Interviewer: What surface of the target does this binder cover?

Designer: A patch of loops and neighbouring strands and helices on 6-carboxy-5,6,7,8-tetrahydropterin synthase. All structures and outcomes here are computed, not measured.

Interviewer: The target sequence is: MYELSVKDHFDAAHFLRGYPGECAKLHGHTWDVEVTVEGETLDGIDILYDFKLLKADLSAVLEPLDHAFLNDVPPFDVLSPTAENMARVVYEALEARVDKVVRVKEVTVWESPIARITYRR

The starting minibinder, of 91 residues, is: GAVAEAGRLAMEIARVIFRPLKANEPHTKEQIERLKRLIAEFESAINKIKNPKIREIFRENLEIFKFALEAIEEFIDEPEVAYEEIMNRLR

Each trial is compared with the baseline, the best design so far. The first changes binder Tyr83 to Trp and Leu90 to Glu, both in helix 4. Tyr83 hydrogen-bonds to the backbone of target Asp11 and rests against His67, while Leu90 touches target Leu26. How does recognition change?

Designer: Predicted recognition is about the same, so the baseline stays. The tryptophan contacts target Asp11, Ala12 and His67, hydrogen-bonding to the histidine, and the glutamate forms a salt bridge with target Lys25. These may offset the lost leucine contact.

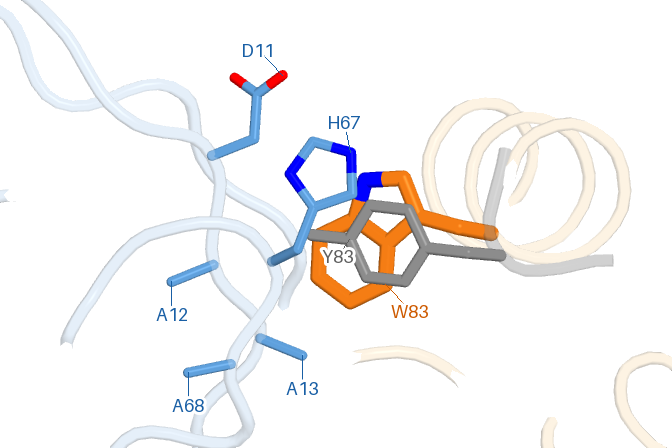
Tyr83 to Trp near target Asp11, Ala12 and His67, with the old side chain gray, the new one orange and target residues blue. Only one of the repeated predictions is pictured each time, with dashes for its possible hydrogen bonds; the discussion ignores those that don't recur across predictions.

Interviewer: In binder helix 1, Ala14 touches target Phe69. Binder Lys22 hydrogen-bonds to the backbone of target Glu63, Pro64 and Asp66, and lies against His67 and Ala68. Do Ala14 to Trp and Lys22 to Asn improve affinity?

Designer: No, predicted affinity drops sharply, and the binder cannot be placed reliably. Crowding by tryptophan or the shorter reach of asparagine could be responsible.

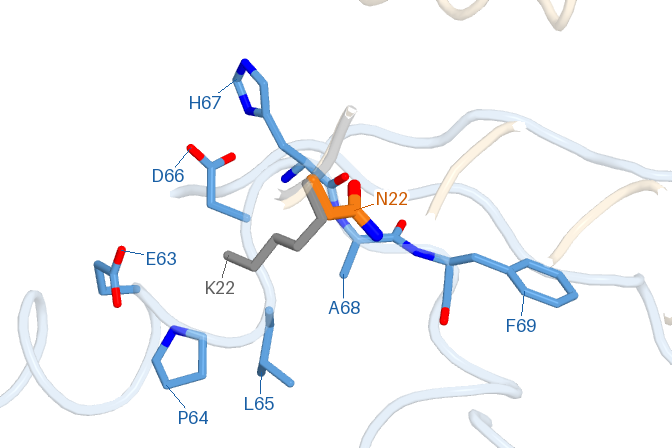
Lys22 to Asn, overlaid on the baseline pose, near target Glu63, Pro64 and Asp66.

Interviewer: With only Lys22 to Glu, facing that same target backbone, does the binder attach better?

Designer: No, it is predicted to attach far less well. Its position is uncertain, but backbone carbonyl oxygens suit a positive hydrogen-bond donor and would probably repel glutamate.

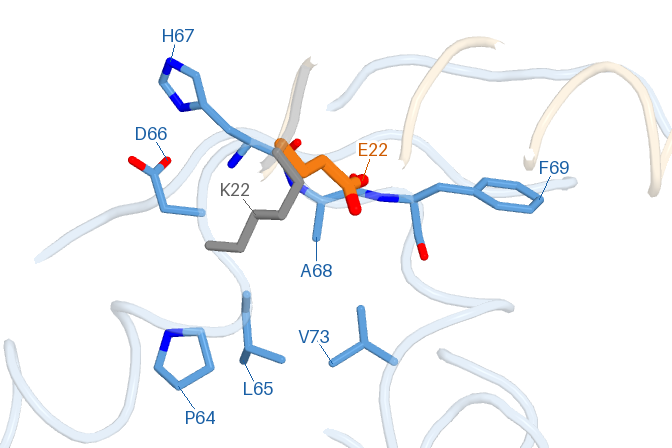
Lys22 to Glu, overlaid on the baseline pose, near target Pro64, Asp66 and His67.

Interviewer: Binder Ala10, in helix 1, just grazes target Phe15. Does Ala10 to Trp tighten or loosen binding?

Designer: It loosens it, going by the prediction. No dependable arrangement emerges, though there may simply be too little room for so large a ring.

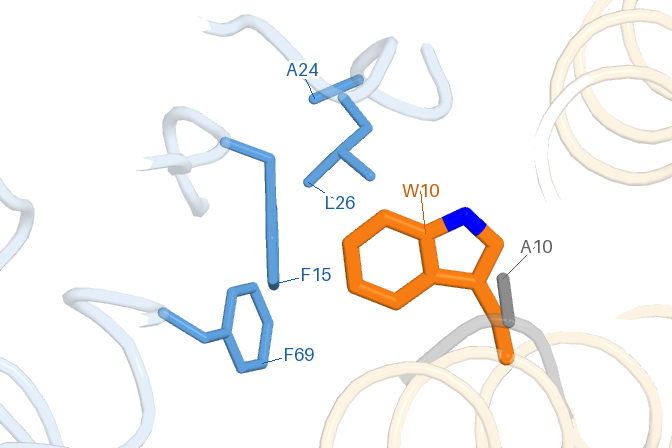
Ala10 to Trp beside target Phe15, Leu26 and Phe69.

Interviewer: Binder Phe18, in helix 1, sits against target Ala13 and Phe69, while Glu80, in binder helix 4, brushes target His67. How do Phe18 to Arg and Glu80 to Gly affect the favourability of binding?

Designer: Computed favourability falls steeply, and the new contacts are unclear. Arginine may bury a charge in a nonpolar patch, and glycine may weaken the helix, but their effects cannot be separated.

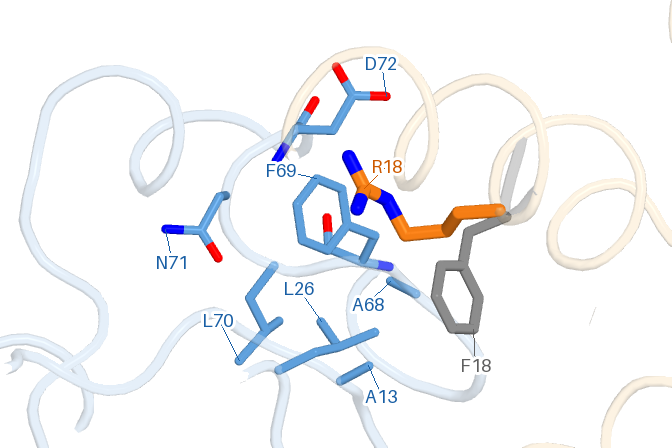
Phe18 to Arg, overlaid on the baseline pose, near target Ala13, Leu26 and Phe69.

Interviewer: Will Phe18 to Asp alone, replacing that ring against target Ala13 and Phe69, let the binder engage more strongly?

Designer: No, much less strongly in the prediction, with no trustworthy placement. A short, charged side chain probably cannot fill the space and is costly to withdraw from water.

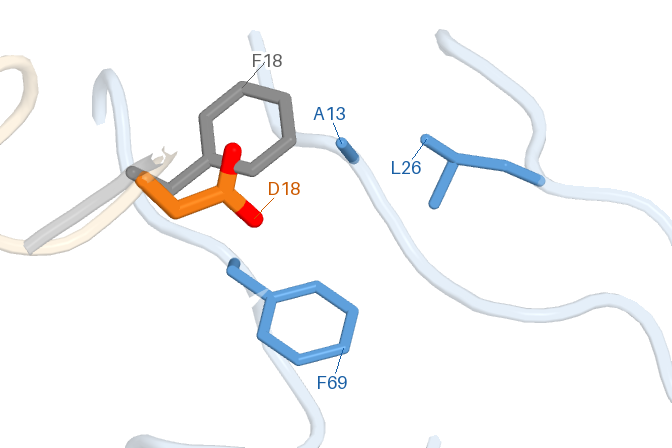
Phe18 to Asp, overlaid on the baseline pose, near target Ala13, Leu26 and Phe69.

Interviewer: Binder Leu90 leans on target Leu26. How does Leu90 to Asn alter recognition?

Designer: Predicted recognition worsens, and the geometry is unresolved. Asparagine likely gives up nonpolar contact without the salt bridge that glutamate offers here.

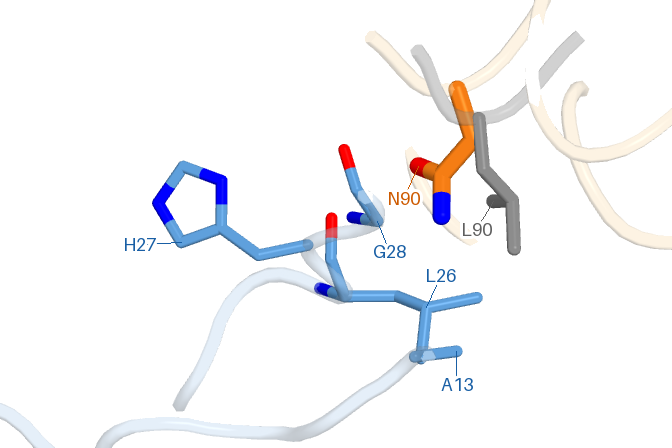
Leu90 to Asn beside target Leu26, His27 and Gly28.

Interviewer: Next to that leucine contact, the binder's terminal Arg91 forms a salt bridge with target Asp11. Do Leu90 to Ser and Arg91 to Glu improve affinity?

Designer: No, expected affinity drops a long way, leaving no clear binding mode. Serine may be too small to cover target Leu26, and glutamate may repel target Asp11. Either or both could matter.

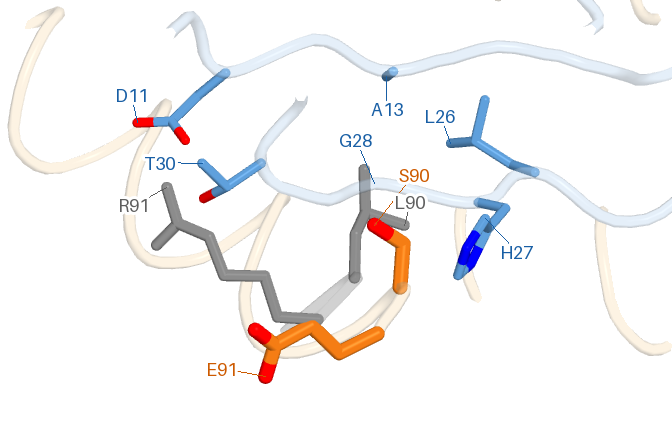
Leu90 to Ser and Arg91 to Glu near target Asp11, Leu26 and Gly28.

Interviewer: Binder Arg19, in helix 1, pairs its charge with target Asp72, and binder Tyr83 meets target Asp11 and His67. After Arg19 to Ser and Tyr83 to Lys, does the binder attach better?

Designer: No, modelled attachment is about as before, so neither is kept. Serine hydrogen-bonds to target Asp72, and lysine still lies against target His67. Nearby contacts shift too: binder Lys22 gains a salt bridge with target Glu63, and binder Glu84 a hydrogen bond to target His67, which may compensate for the losses.

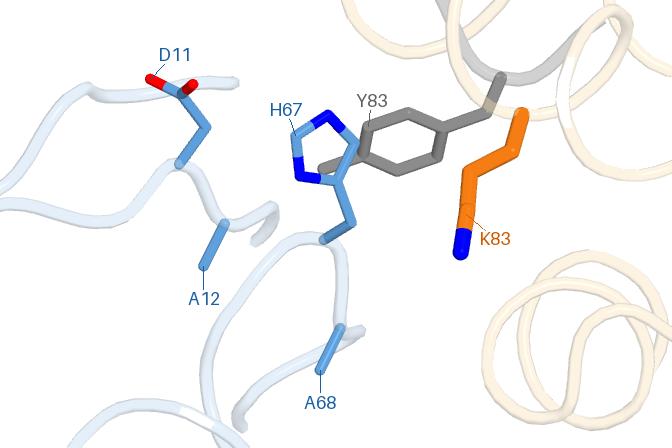
Tyr83 to Lys beside target Asp11 and His67.

Interviewer: Binder Phe18 covers target Ala13 and Phe69, and binder Lys22 reaches the backbone around target Pro64. With Phe18 to Val and Lys22 to Ile, is binding tightened or loosened?

Designer: Loosened, by the look of the prediction, with no settled placement. Valine offers less surface and isoleucine's side chain cannot donate hydrogen bonds, so being nonpolar seems insufficient for this pair.

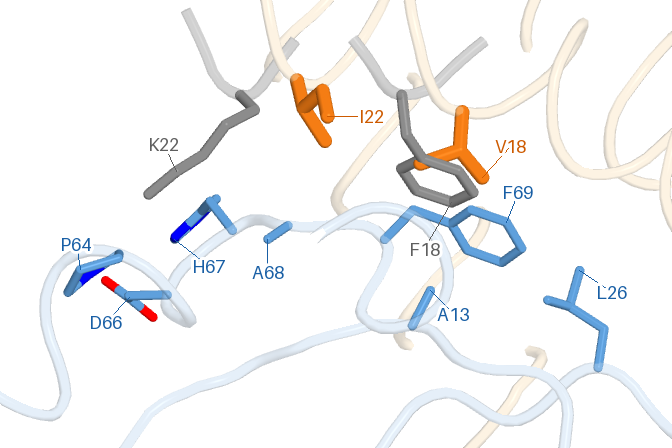
Phe18 to Val and Lys22 to Ile near target Ala13, Pro64, Asp66 and Phe69.

Interviewer: Binder Ala14 touches target Phe69, while Phe58, in binder helix 3, has no consistent target contact. How do Ala14 to Pro and Phe58 to Gln affect the favourability of binding?

Designer: Computed favourability rises greatly, and both changes enter the baseline. Proline contacts target Phe15 as well as Phe69, and glutamine skims target Ala24. Proline often strains a helix, but its compact ring may fit these aromatics. Replacing the bulky binder Phe58 might also help helix 3 settle. Neither change can take sole credit.

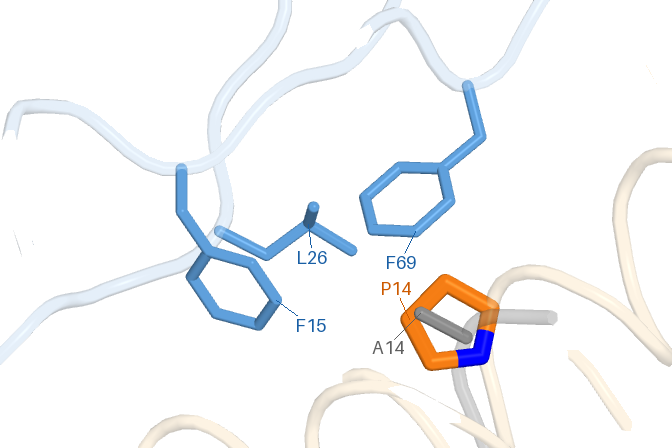
Ala14 to Pro beside target Phe15, Leu26 and Phe69.

Interviewer: That proline now meets both target rings, and binder Arg15 lies along target Phe69 while forming a salt bridge with Asp72. Will Pro14 to Ala and Arg15 to Met let the binder engage more strongly?

Designer: No, about as strongly in the prediction, so the baseline holds. Alanine loses target Phe15, and methionine touches target Phe69 and Asp72 without the salt bridge. This hints that binder Gln58 matters to the preceding gain, although methionine could be masking a cost of losing proline.

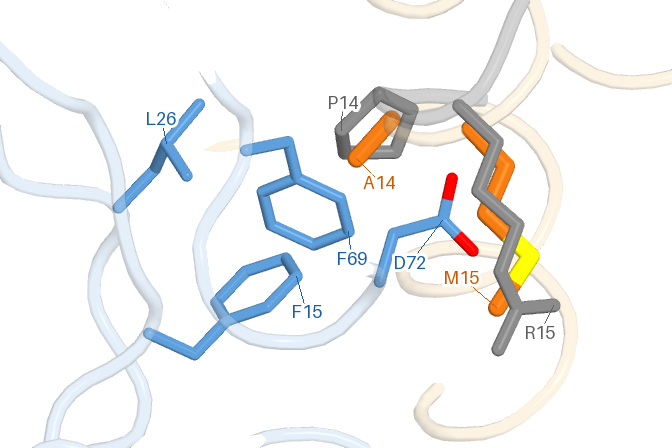
Pro14 to Ala and Arg15 to Met near target Phe15, Phe69 and Asp72.

Interviewer: Binder Tyr83 hydrogen-bonds to the backbone of target Asp11 and rests on His67. How does Tyr83 to Phe alter recognition?

Designer: Predicted recognition improves, and the change joins the baseline. The hydrogen bond goes, but the ring sits against target Asp11 and His67. Binder Gln58, Glu80 and Met87 also gain contact with target Cys23, His67 and Asp11, respectively. Removing the hydroxyl probably permits a closer fit.

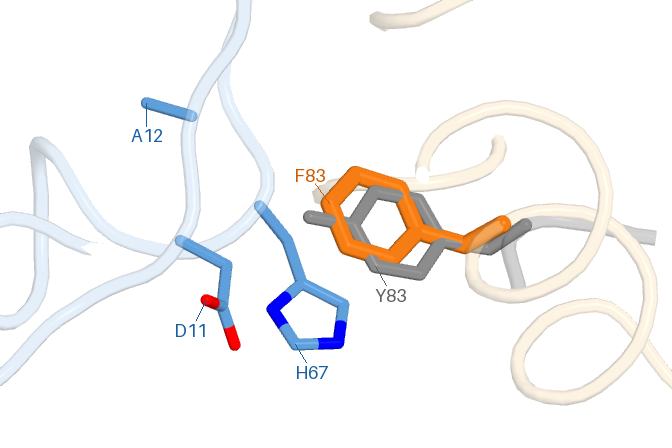
Tyr83 to Phe beside target Asp11, Ala12 and His67.

Interviewer: Binder Arg15 still contacts target Phe69 and pairs with Asp72. Does Arg15 to Tyr improve affinity?

Designer: No, predicted affinity drops. Tyrosine touches both residues but loses the salt bridge. Since the methionine variant also lacks that bridge and holds steady, the rigid ring may fit less well than a flexible chain.

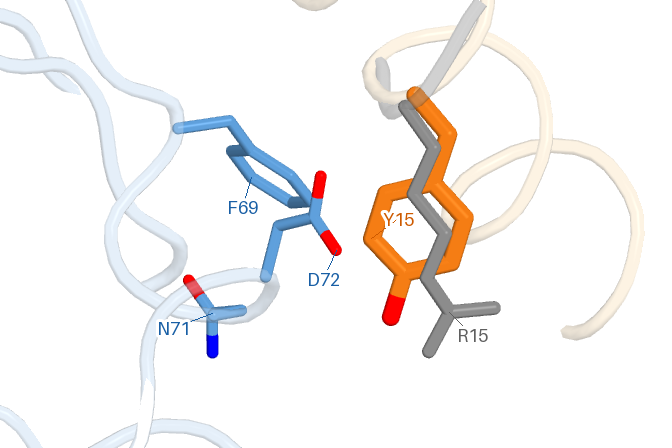
Arg15 to Tyr beside target Phe69, Asn71 and Asp72.

Interviewer: Binder Glu80 now rests against target His67 and hydrogen-bonds to it. Does Glu80 to His tighten or loosen binding?

Designer: Seemingly neither, as modelled, so glutamate stays. Histidine makes no lasting target contact, suggesting that this interaction contributes little.

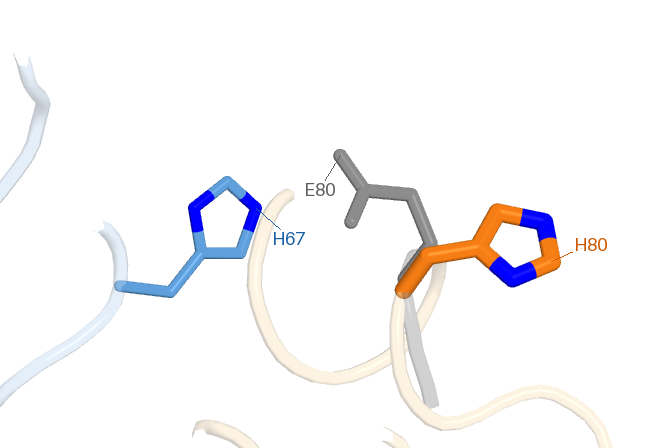
Glu80 to His near target His67.

Interviewer: Binder Met87, in helix 4, lies across target strand residues Asp11, Ala12, Gly28 and His29. How does Met87 to Ser affect the favourability of binding?

Designer: Computed favourability goes down. Serine keeps none of those contacts consistently, probably because it is too short to reach the strands.

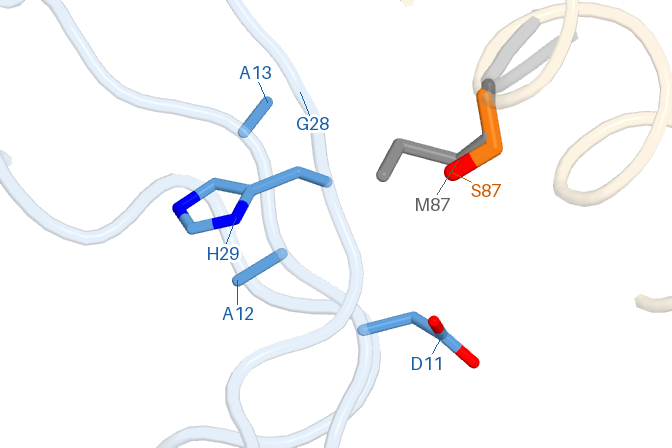
Met87 to Ser near target Asp11, Ala12, Gly28 and His29.

Interviewer: Binder Phe83 meets target Asp11 and His67, and binder Leu90 now spans target Leu26, His27 and Gly28. Will Phe83 to Tyr and Leu90 to Val let the binder engage more strongly?

Designer: No, it is expected to engage less strongly. Tyrosine keeps only target His67. Valine loses target Leu26, though it touches His27 and makes a backbone hydrogen bond with Gly28. Restoring the hydroxyl undoes an earlier gain, so valine's own share is uncertain.

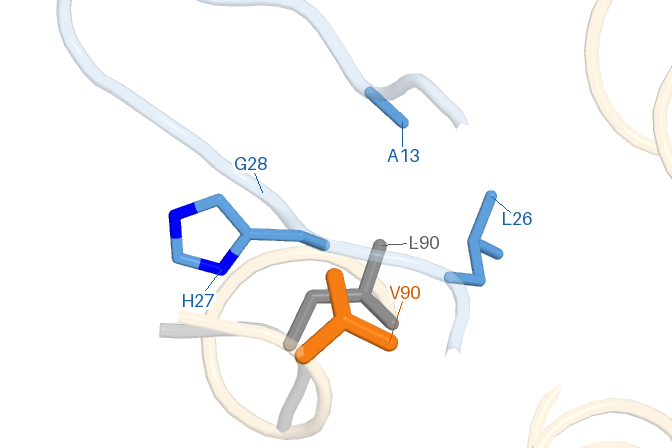
Leu90 to Val beside target Leu26, His27 and Gly28.

Interviewer: Which design ranks best overall?

Designer: The one carrying Ala14 to Pro, Phe58 to Gln and Tyr83 to Phe, which is predicted to bind far better than the start. Its sequence is: GAVAEAGRLAMEIPRVIFRPLKANEPHTKEQIERLKRLIAEFESAINKIKNPKIREIQRENLEIFKFALEAIEEFIDEPEVAFEEIMNRLR

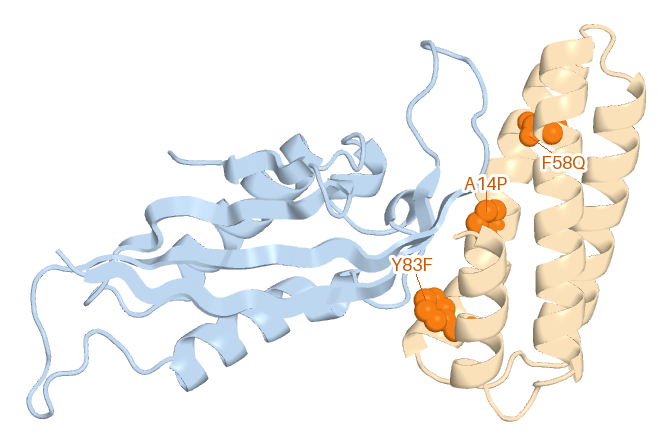
The final complex, with the target pale blue, the binder pale orange and side chains that differ from the start as orange spheres.

Interviewer: What does this target want from a binder?

Designer: On binder helix 1, the predictions favour a large nonpolar ring at 18 against target Ala13 and Phe69, and a long, positive donor at 22 for the backbone near target Glu63 and Asp66. They also favour a small residue at binder position 10, a compact one at 14 and a flexible chain at 15.

On helix 3, binder Gln58 is favoured, though only in company with other changes. Binder Glu60 pairs with target Lys25, and binder Asn61 hydrogen-bonds to that loop's backbone, but neither is varied. On helix 4, the predictions favour Phe83, Met87 and Leu90, laying nonpolar side chains over the target's strands and adjoining loops. Binder positions 19 and 80 seem more forgiving.

They argue against acidic residues at binder positions 18 or 22, bulky rings at 10 or 15, and short polar side chains at 87 or 90.